# Reshaping a nanobody against a DUF3227 protein

The target is a DUF3227 domain-containing protein from a Candidatus Bathyarchaeota archaeon. Its site is a helical surface that mixes hydrophobic and charged side chains.

Target sequence: MSRTQSFSQVLLECVDEGLSVLGNEPRQAVYQYLSTIHSLDREQIPDKVDEFAAGLKKALGGASRVIERLILKKLFQRIGSTFRETPDSEFTDYVSEAKRRFEITSTKHSDPLEGLRSKKGQVPS

Starting nanobody: QVQLQESGGGLVQPGGSLRLSCAASGSPLSTRINGWYRQPPGKQREWVATIASPEFISYADSVKGRFAISRDNAKNTVYLQMNDLKPEDTAVYYCNALSADGSSWGQGTQVTVSS

This is the structural model for those sequences.
Amino acid sequence: MSRTQSFSQVLLECVDEGLSVLGNEPRQAVYQYLSTIHSLDREQIPDKVDEFAAGLKKALGGASRVIERLILKKLFQRIGSTFRETPDSEFTDYVSEAKRRFEITSTKHSDPLEGLRSKKGQVPS
Amino acid sequence: QVQLQESGGGLVQPGGSLRLSCAASGSPLSTRINGWYRQPPGKQREWVATIASPEFISYADSVKGRFAISRDNAKNTVYLQMNDLKPEDTAVYYCNALSADGSSWGQGTQVTVSS
């Protein structure tokens, strides 16, 4: 029945894993904070990545950057790649790039320009 | 890079209290996830407590209700208040500061709980 995980499922698993460094109870508190204060349920995060990043900053202050980086390292590993920081990129930009690579690998397309052109960086997967 | 120095260890009777300090230099602890670990004699290092912010703190089951982690950003210092100490708490205690690139560790401070 199940085929492969969607990008949204992969991202949510990486968010769970990144937050787990805080411990189980603090992780639940972050999800509850996002849900009650920012109207952002866990399952909505893949569609509202910028709201997630902003809410995480409000909850954890400067430590939010650690969580974001851990999420991204796990995310890029899950899609068969390596996370590399680029200048002027935000959490949302990195998640978008990961999604782009995930969809290319999953579809096995040989023409990456079919449809739309993208300004995102290209990293072999 | 952050450099970490623990202090406040010593010899204490069962049921006693100690407060450990971990002073940091080189970088703010407020941009890190901070923790305390301990290595009991002859055993592997084990996690004790973590702080990401004042509202996001976690503890190992063995220390819940007895230990309290806190952070003072103005002093760039993380603390571990240890109450109701038991012989099983005897260990070298290590401070940790986690970034996305890995952990920085202090040199450790000895805590000995002996009747």

Numbering runs sequentially along each chain, without an antibody scheme. Initially, the binder's Ile33 and Phe56 cover hydrophobic target residues, while its Lys64 and Asp101 form salt bridges with target Glu25 and Lys73, respectively. All structures and binding effects here are computed predictions, not experimental measurements.

## Serine 58 to arginine

What does arginine do at this position in the binder's CDR2 loop?

Prediction: The substitution is harmless, but is not kept. Serine hydrogen-bonds to the backbone of target Leu22 and touches Pro26. Arginine exchanges both for contact with Ala29, apparently an even trade.

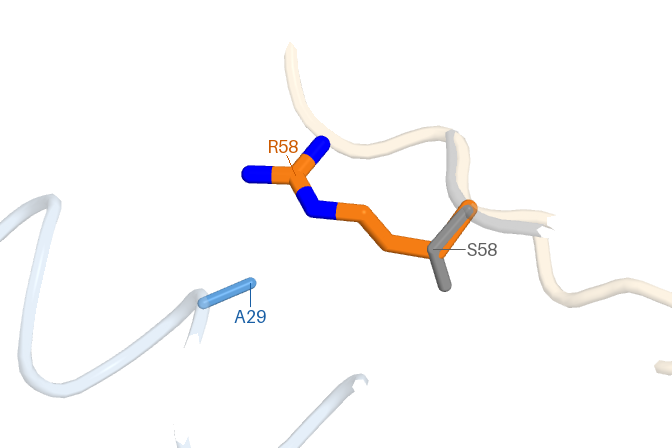
Serine 58 (gray, superposed on the new pose) to arginine (orange), with target Ala29 (blue). Dashes in these pictures mark polar contacts in a single prediction; the text goes by what most predictions agree on, which may be fewer bonds.

## Serine 30 to glutamine, alanine 100 to phenylalanine

What if both CDR1 and CDR3 gain bulk?

Prediction: The calculation disfavors the pair, so the starting design stays. Binder Ala100 originally meets target Arg69 and Lys73, while Ser30 grazes Gly62 and Ala63. No reliable pose emerges to show which substitution is responsible.

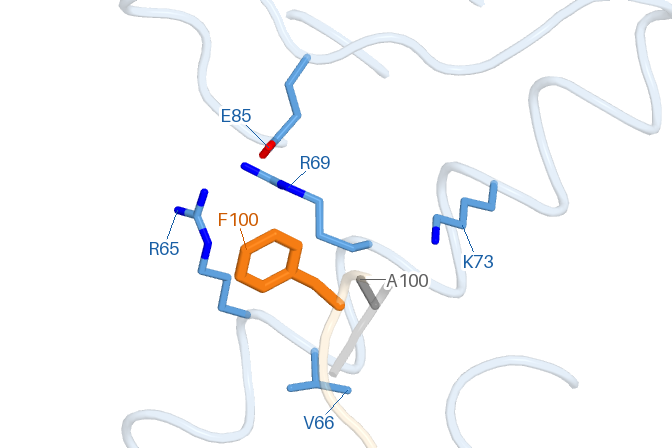
Alanine 100 to phenylalanine, with target Val66, Arg69 and Lys73.

## Serine 58 to phenylalanine

How does an aromatic ring fare at position 58?

Prediction: The effect is positive, and Phe58 is carried forward. It gives up serine's hydrogen bond but lies against target Pro26 and Ala29, nonpolar surfaces that plausibly suit a ring. Binder Phe56 also gains target Tyr33, and Ala100 gains Leu70.

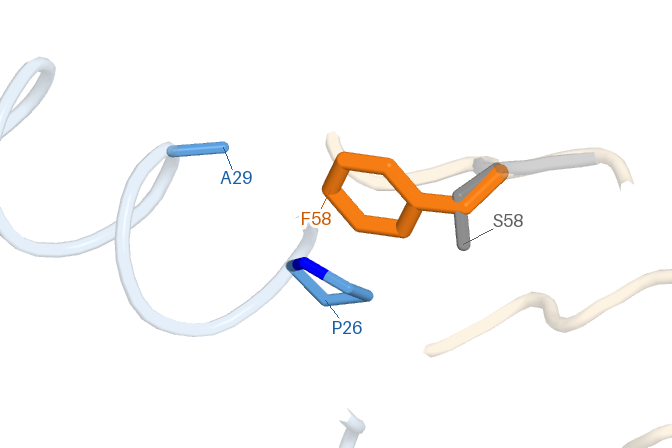
Serine 58 to phenylalanine, superposed, with target Pro26 and Ala29.

## Alanine 52 to leucine

What follows from lengthening this CDR2 side chain?

Prediction: Leucine is helpful and joins the best design so far. Alanine only skims target Leu60 and Ala63, whereas leucine nestles against Leu22 and Leu60, probably filling a hydrophobic gap. Binder Ile33 loses target Leu22 and Ile67, but Phe58 gains Glu25, and binder Asp61 no longer sits near that like charge.

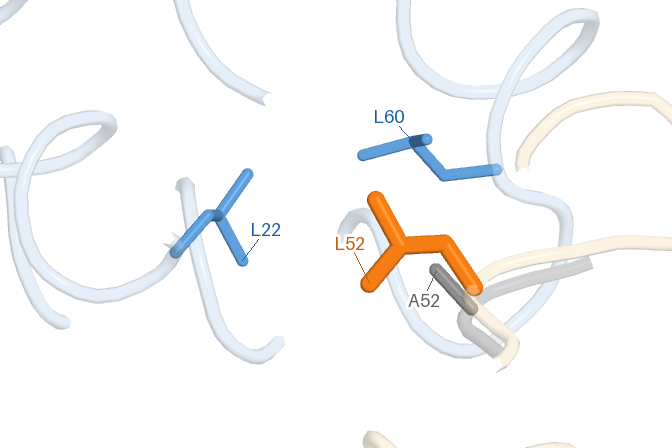
Alanine 52 to leucine, with target Leu22 and Leu60.

## Leucine 98 to proline

How does CDR3 respond to proline?

Prediction: The substitution is strongly harmful and is dropped. Leucine brushes target Val21 and Val66, while proline contacts Leu22, Ala63, Val66 and Ile67. However, the pose shifts, and binder Ile33, Ser53 and Phe56 each lose a contact. Proline's constrained backbone may disturb the wider fit.

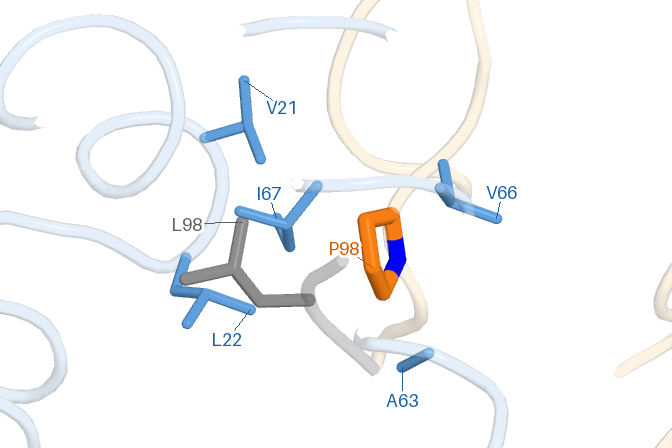
Leucine 98 to proline, superposed, with target Leu22, Ala63, Val66 and Ile67.

## Leucine 52 to threonine

What if position 52 becomes smaller and more polar?

Prediction: The effect is negative, so leucine stays. Threonine holds target Leu60 but loses Leu22. Binder Ile33 regains Leu22 and Ile67, apparently too little to compensate for the shorter reach.

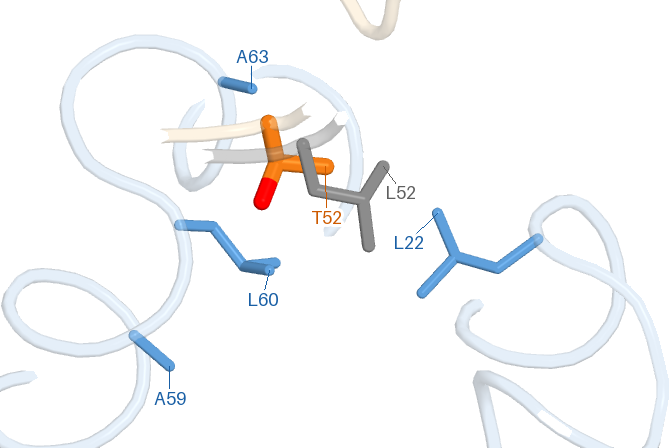
Leucine 52 to threonine, with target Leu22 and Leu60.

## Threonine 31 to isoleucine, leucine 52 to methionine

What about flexible methionine, together with isoleucine in CDR1?

Prediction: The pair is neutral and is not adopted. Methionine reaches target Leu22 and Leu60 as leucine does, suggesting that either has enough nonpolar length. Binder residue 31 remains at the fringe of the interface.

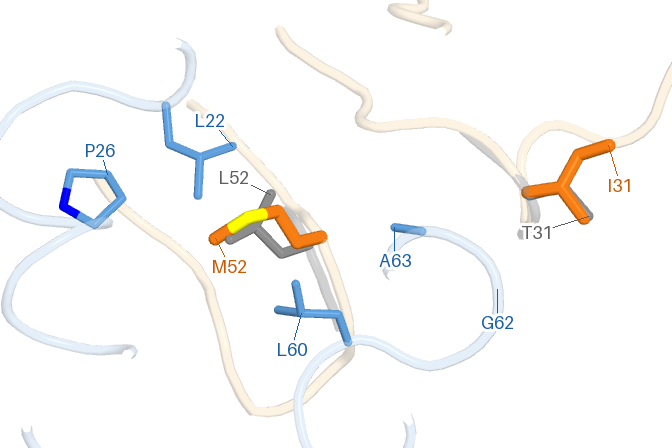
Leucine 52 to methionine and threonine 31 to isoleucine, with target Leu22, Leu60, Gly62 and Ala63.

## Phenylalanine 58 to glutamate

What does a negative charge do in place of the ring?

Prediction: Glutamate is strongly disfavored, and Phe58 remains. The ring rests on target Glu25, Pro26 and Ala29, while the new design has no dependable pose. Lost nonpolar contact and repulsion from Glu25 are plausible causes.

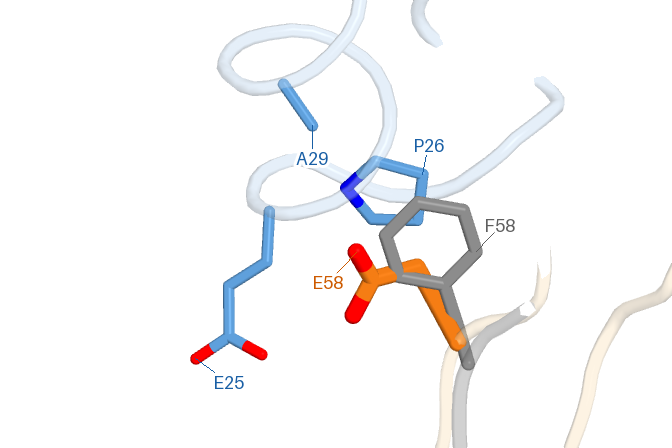
Phenylalanine 58 to glutamate, with target Glu25, Pro26 and Ala29.

## Serine 53 to valine

What happens when this CDR2 hydroxyl gives way to a branched hydrocarbon?

Prediction: The effect is strongly negative, so serine is retained. Serine hydrogen-bonds to the backbone of target Ala59 and touches Leu60. Valine touches both, but its side chain cannot make that bond, and binder Phe56 loses Leu60. Both losses may contribute.

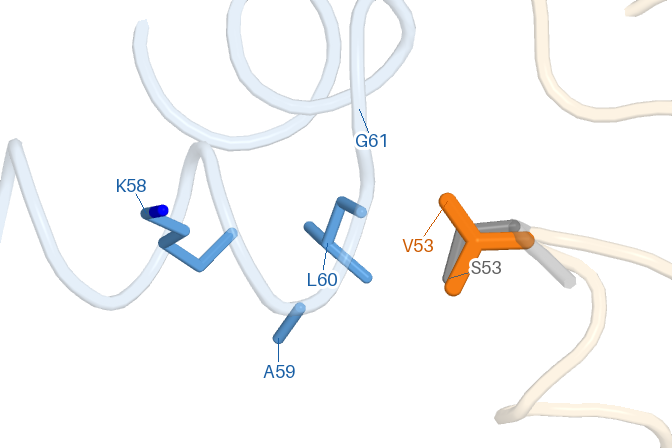
Serine 53 to valine, with target Ala59 and Leu60.

## Serine 30 to phenylalanine, isoleucine 33 to tyrosine

How do two aromatic residues fare in CDR1?

Prediction: Together they are very harmful and are discarded. The binder sits differently, and its residue 30 loses a backbone hydrogen bond to target Ala63. Its residue 33 leaves target Val66 for Leu22, Pro26 and Leu60. The rings may not fit the earlier pose, though neither can be blamed alone.

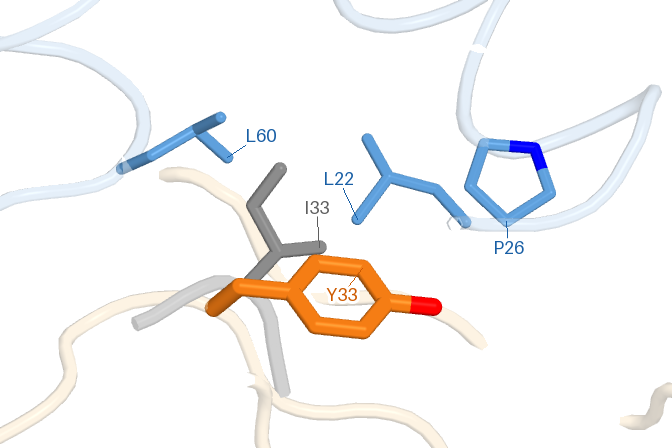
Isoleucine 33 to tyrosine, superposed, with target Leu22, Pro26 and Leu60.

## Phenylalanine 58 to arginine

What does a positive charge do near target Glu25?

Prediction: The calculation strongly disfavors it, leaving Phe58 in place. Arginine keeps target Ala29, loses Pro26 and Glu25, and forms no salt bridge. It matches serine in the earlier comparison, but here replaces a ring that seems to cover this patch much better.

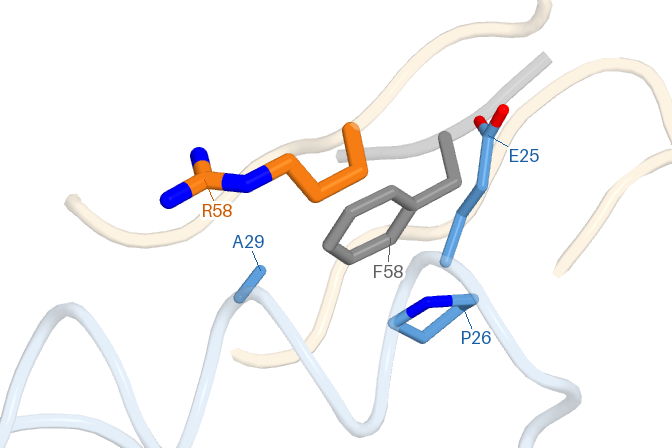
Phenylalanine 58 to arginine, with target Glu25, Pro26 and Ala29.

## Serine 53 to phenylalanine, aspartate 101 to lysine

What comes of a ring in CDR2 and a charge reversal in CDR3?

Prediction: The effect is large and negative, and neither is kept. No trustworthy pose is found. The substitutions presumably remove the hydrogen bond to target Ala59 and the salt bridge to Lys73, but their shares cannot be separated.

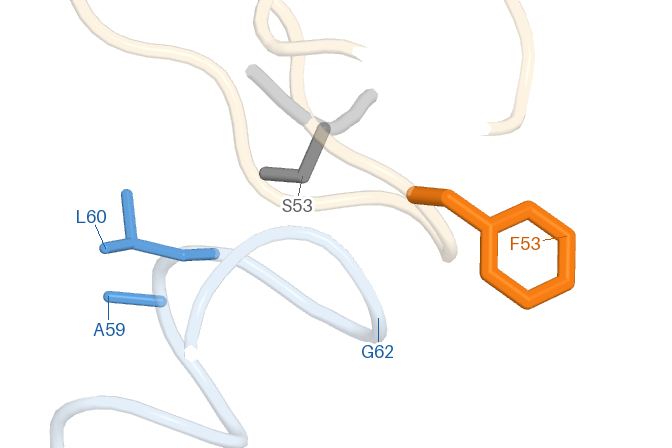
Serine 53 to phenylalanine, with target Ala59, Leu60 and Gly62.

## Threonine 31 to lysine, serine 103 to asparagine

How do these two polar substitutions fare?

Prediction: They are harmless, and the best design so far is unchanged. Binder residue 31 only grazes the target, and residue 103 makes no lasting contact before or after, which probably explains the tolerance.

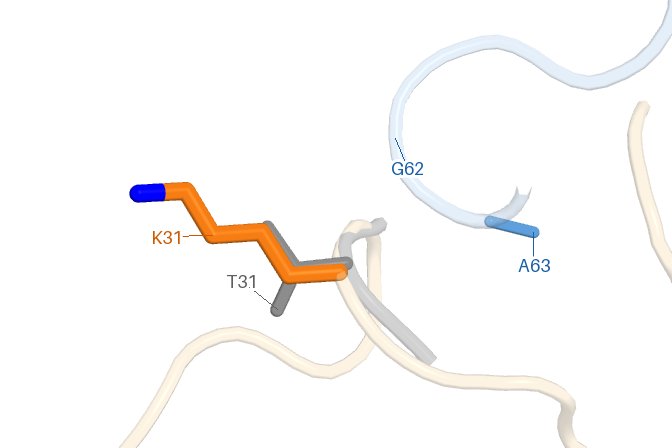
Threonine 31 to lysine, with target Gly62 and Ala63.

## Arginine 32 to leucine, threonine 50 to tyrosine

What if CDR1 loses a charge while CDR2 gains a ring?

Prediction: The calculation favors the pair, and both are carried forward. Tyr50 reaches target Leu22, where threonine has no stable contact, and binder Ile33 regains Leu22 and Ile67. Binder residue 32 still only brushes target Ala63 and Val66. Fuller burial of Leu22 is a plausible reason, but neither substitution is tested alone.

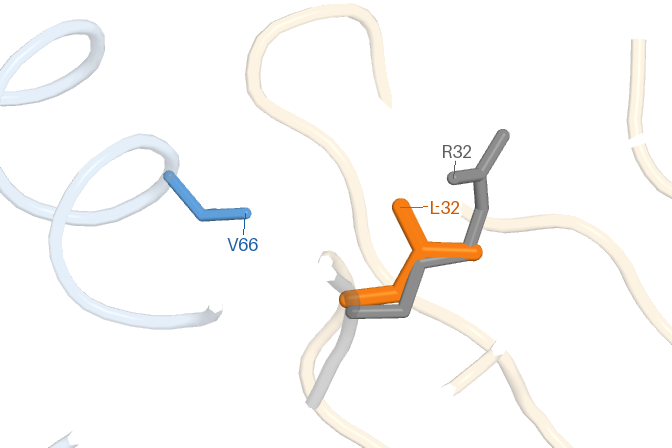
Arginine 32 to leucine, with target Val66.

## Leucine 52 to alanine

With binder Tyr50 present, what does returning to alanine do?

Prediction: It is strongly harmful, so Leu52 stays. Alanine touches target Leu60 but not Leu22, and binder Phe58 loses Glu25. Tyr50 apparently cannot replace a side chain spanning both target leucines.

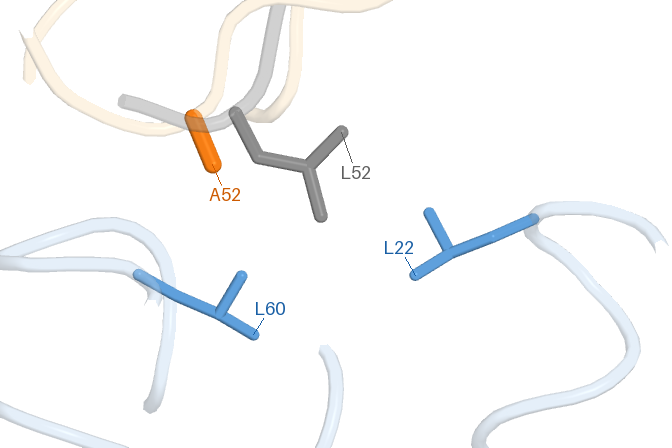
Leucine 52 to alanine, with target Leu22 and Leu60.

## Leucine 98 to phenylalanine

What does a larger hydrophobic residue bring to CDR3?

Prediction: The effect is neutral, and leucine is retained. Phenylalanine turns glancing contacts with target Val21 and Val66 into close ones and adds Leu70, which binder Ala100 also gains. Binder Ile33 loses target Ile67, perhaps offsetting these gains.

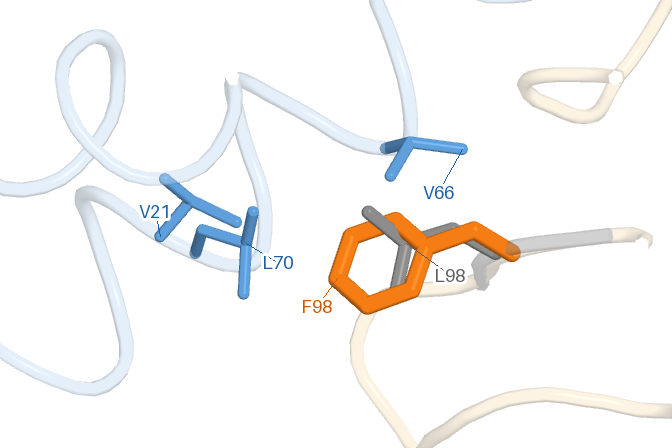
Leucine 98 to phenylalanine, with target Val21, Val66 and Leu70.

## Leucine 52 to isoleucine, serine 53 to valine

How does CDR2 take two adjacent beta-branched residues?

Prediction: The pair is heavily disfavored and is dropped. Isoleucine keeps target Leu22 and Leu60, but the hydrogen bond to Ala59 disappears and binder Phe56 loses Leu60. Valine alone produces the same losses, so it may account for this outcome.

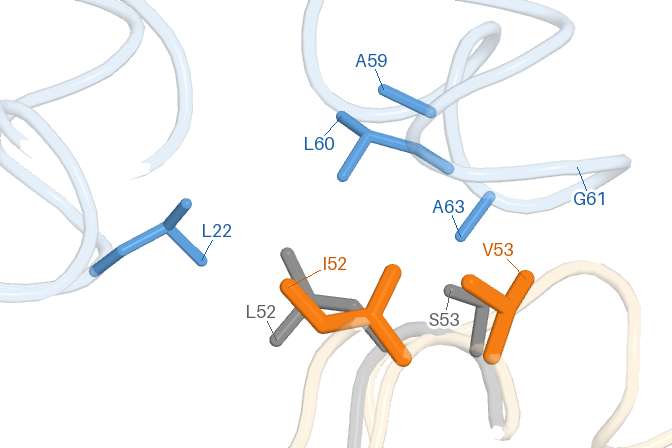
Leucine 52 to isoleucine and serine 53 to valine, with target Leu22, Ala59 and Leu60.

## What does this target want from a binder?

The best design overall combines arginine 32 to leucine, threonine 50 to tyrosine, alanine 52 to leucine and serine 58 to phenylalanine. It is predicted to be far better than the start, with a confidently modelled interface.

Final nanobody: QVQLQESGGGLVQPGGSLRLSCAASGSPLSTLINGWYRQPPGKQREWVAYILSPEFIFYADSVKGRFAISRDNAKNTVYLQMNDLKPEDTAVYYCNALSADGSSWGQGTQVTVSS

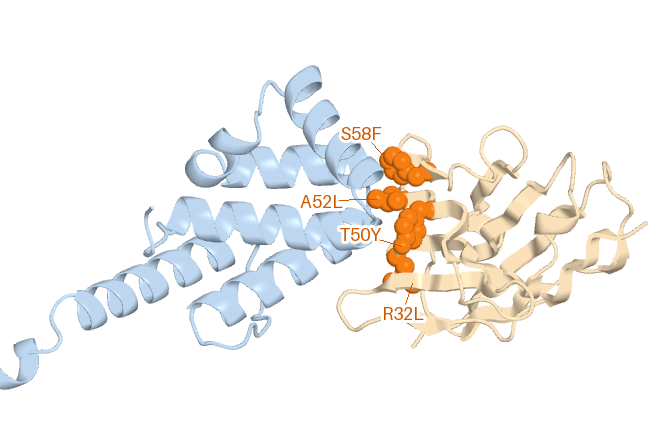
The final complex, with the target pale blue, the binder pale orange and substituted side chains as orange spheres.

The predictions favor a largely hydrophobic interface centered on CDR2. Binder position 52 needs enough nonpolar reach to span target Leu22 and Leu60, as leucine or methionine provides. Position 58 does best with phenylalanine against target Pro26 and Ala29, and position 53 with serine bonding to the backbone of target Ala59. Binder Tyr50 and Leu32 are favored as a pair.

Around these, binder Phe56 covers target Ala29, Val30, Tyr33, Ala59 and Leu60, and binder Ile33 covers Leu22, Val66 and Ile67. The binder's Lys64 and Asp101 keep their salt bridges, and its Ala100 backbone bonds to target Lys73. None of these positions is varied alone, so their importance is inferred from contacts.

The predictions argue against short side chains at binder position 52, either charge in place of Phe58, valine at 53, proline at 98 and paired aromatics at 30 and 33. Extra contacts alone, as position 98 shows, do not ensure a predicted gain.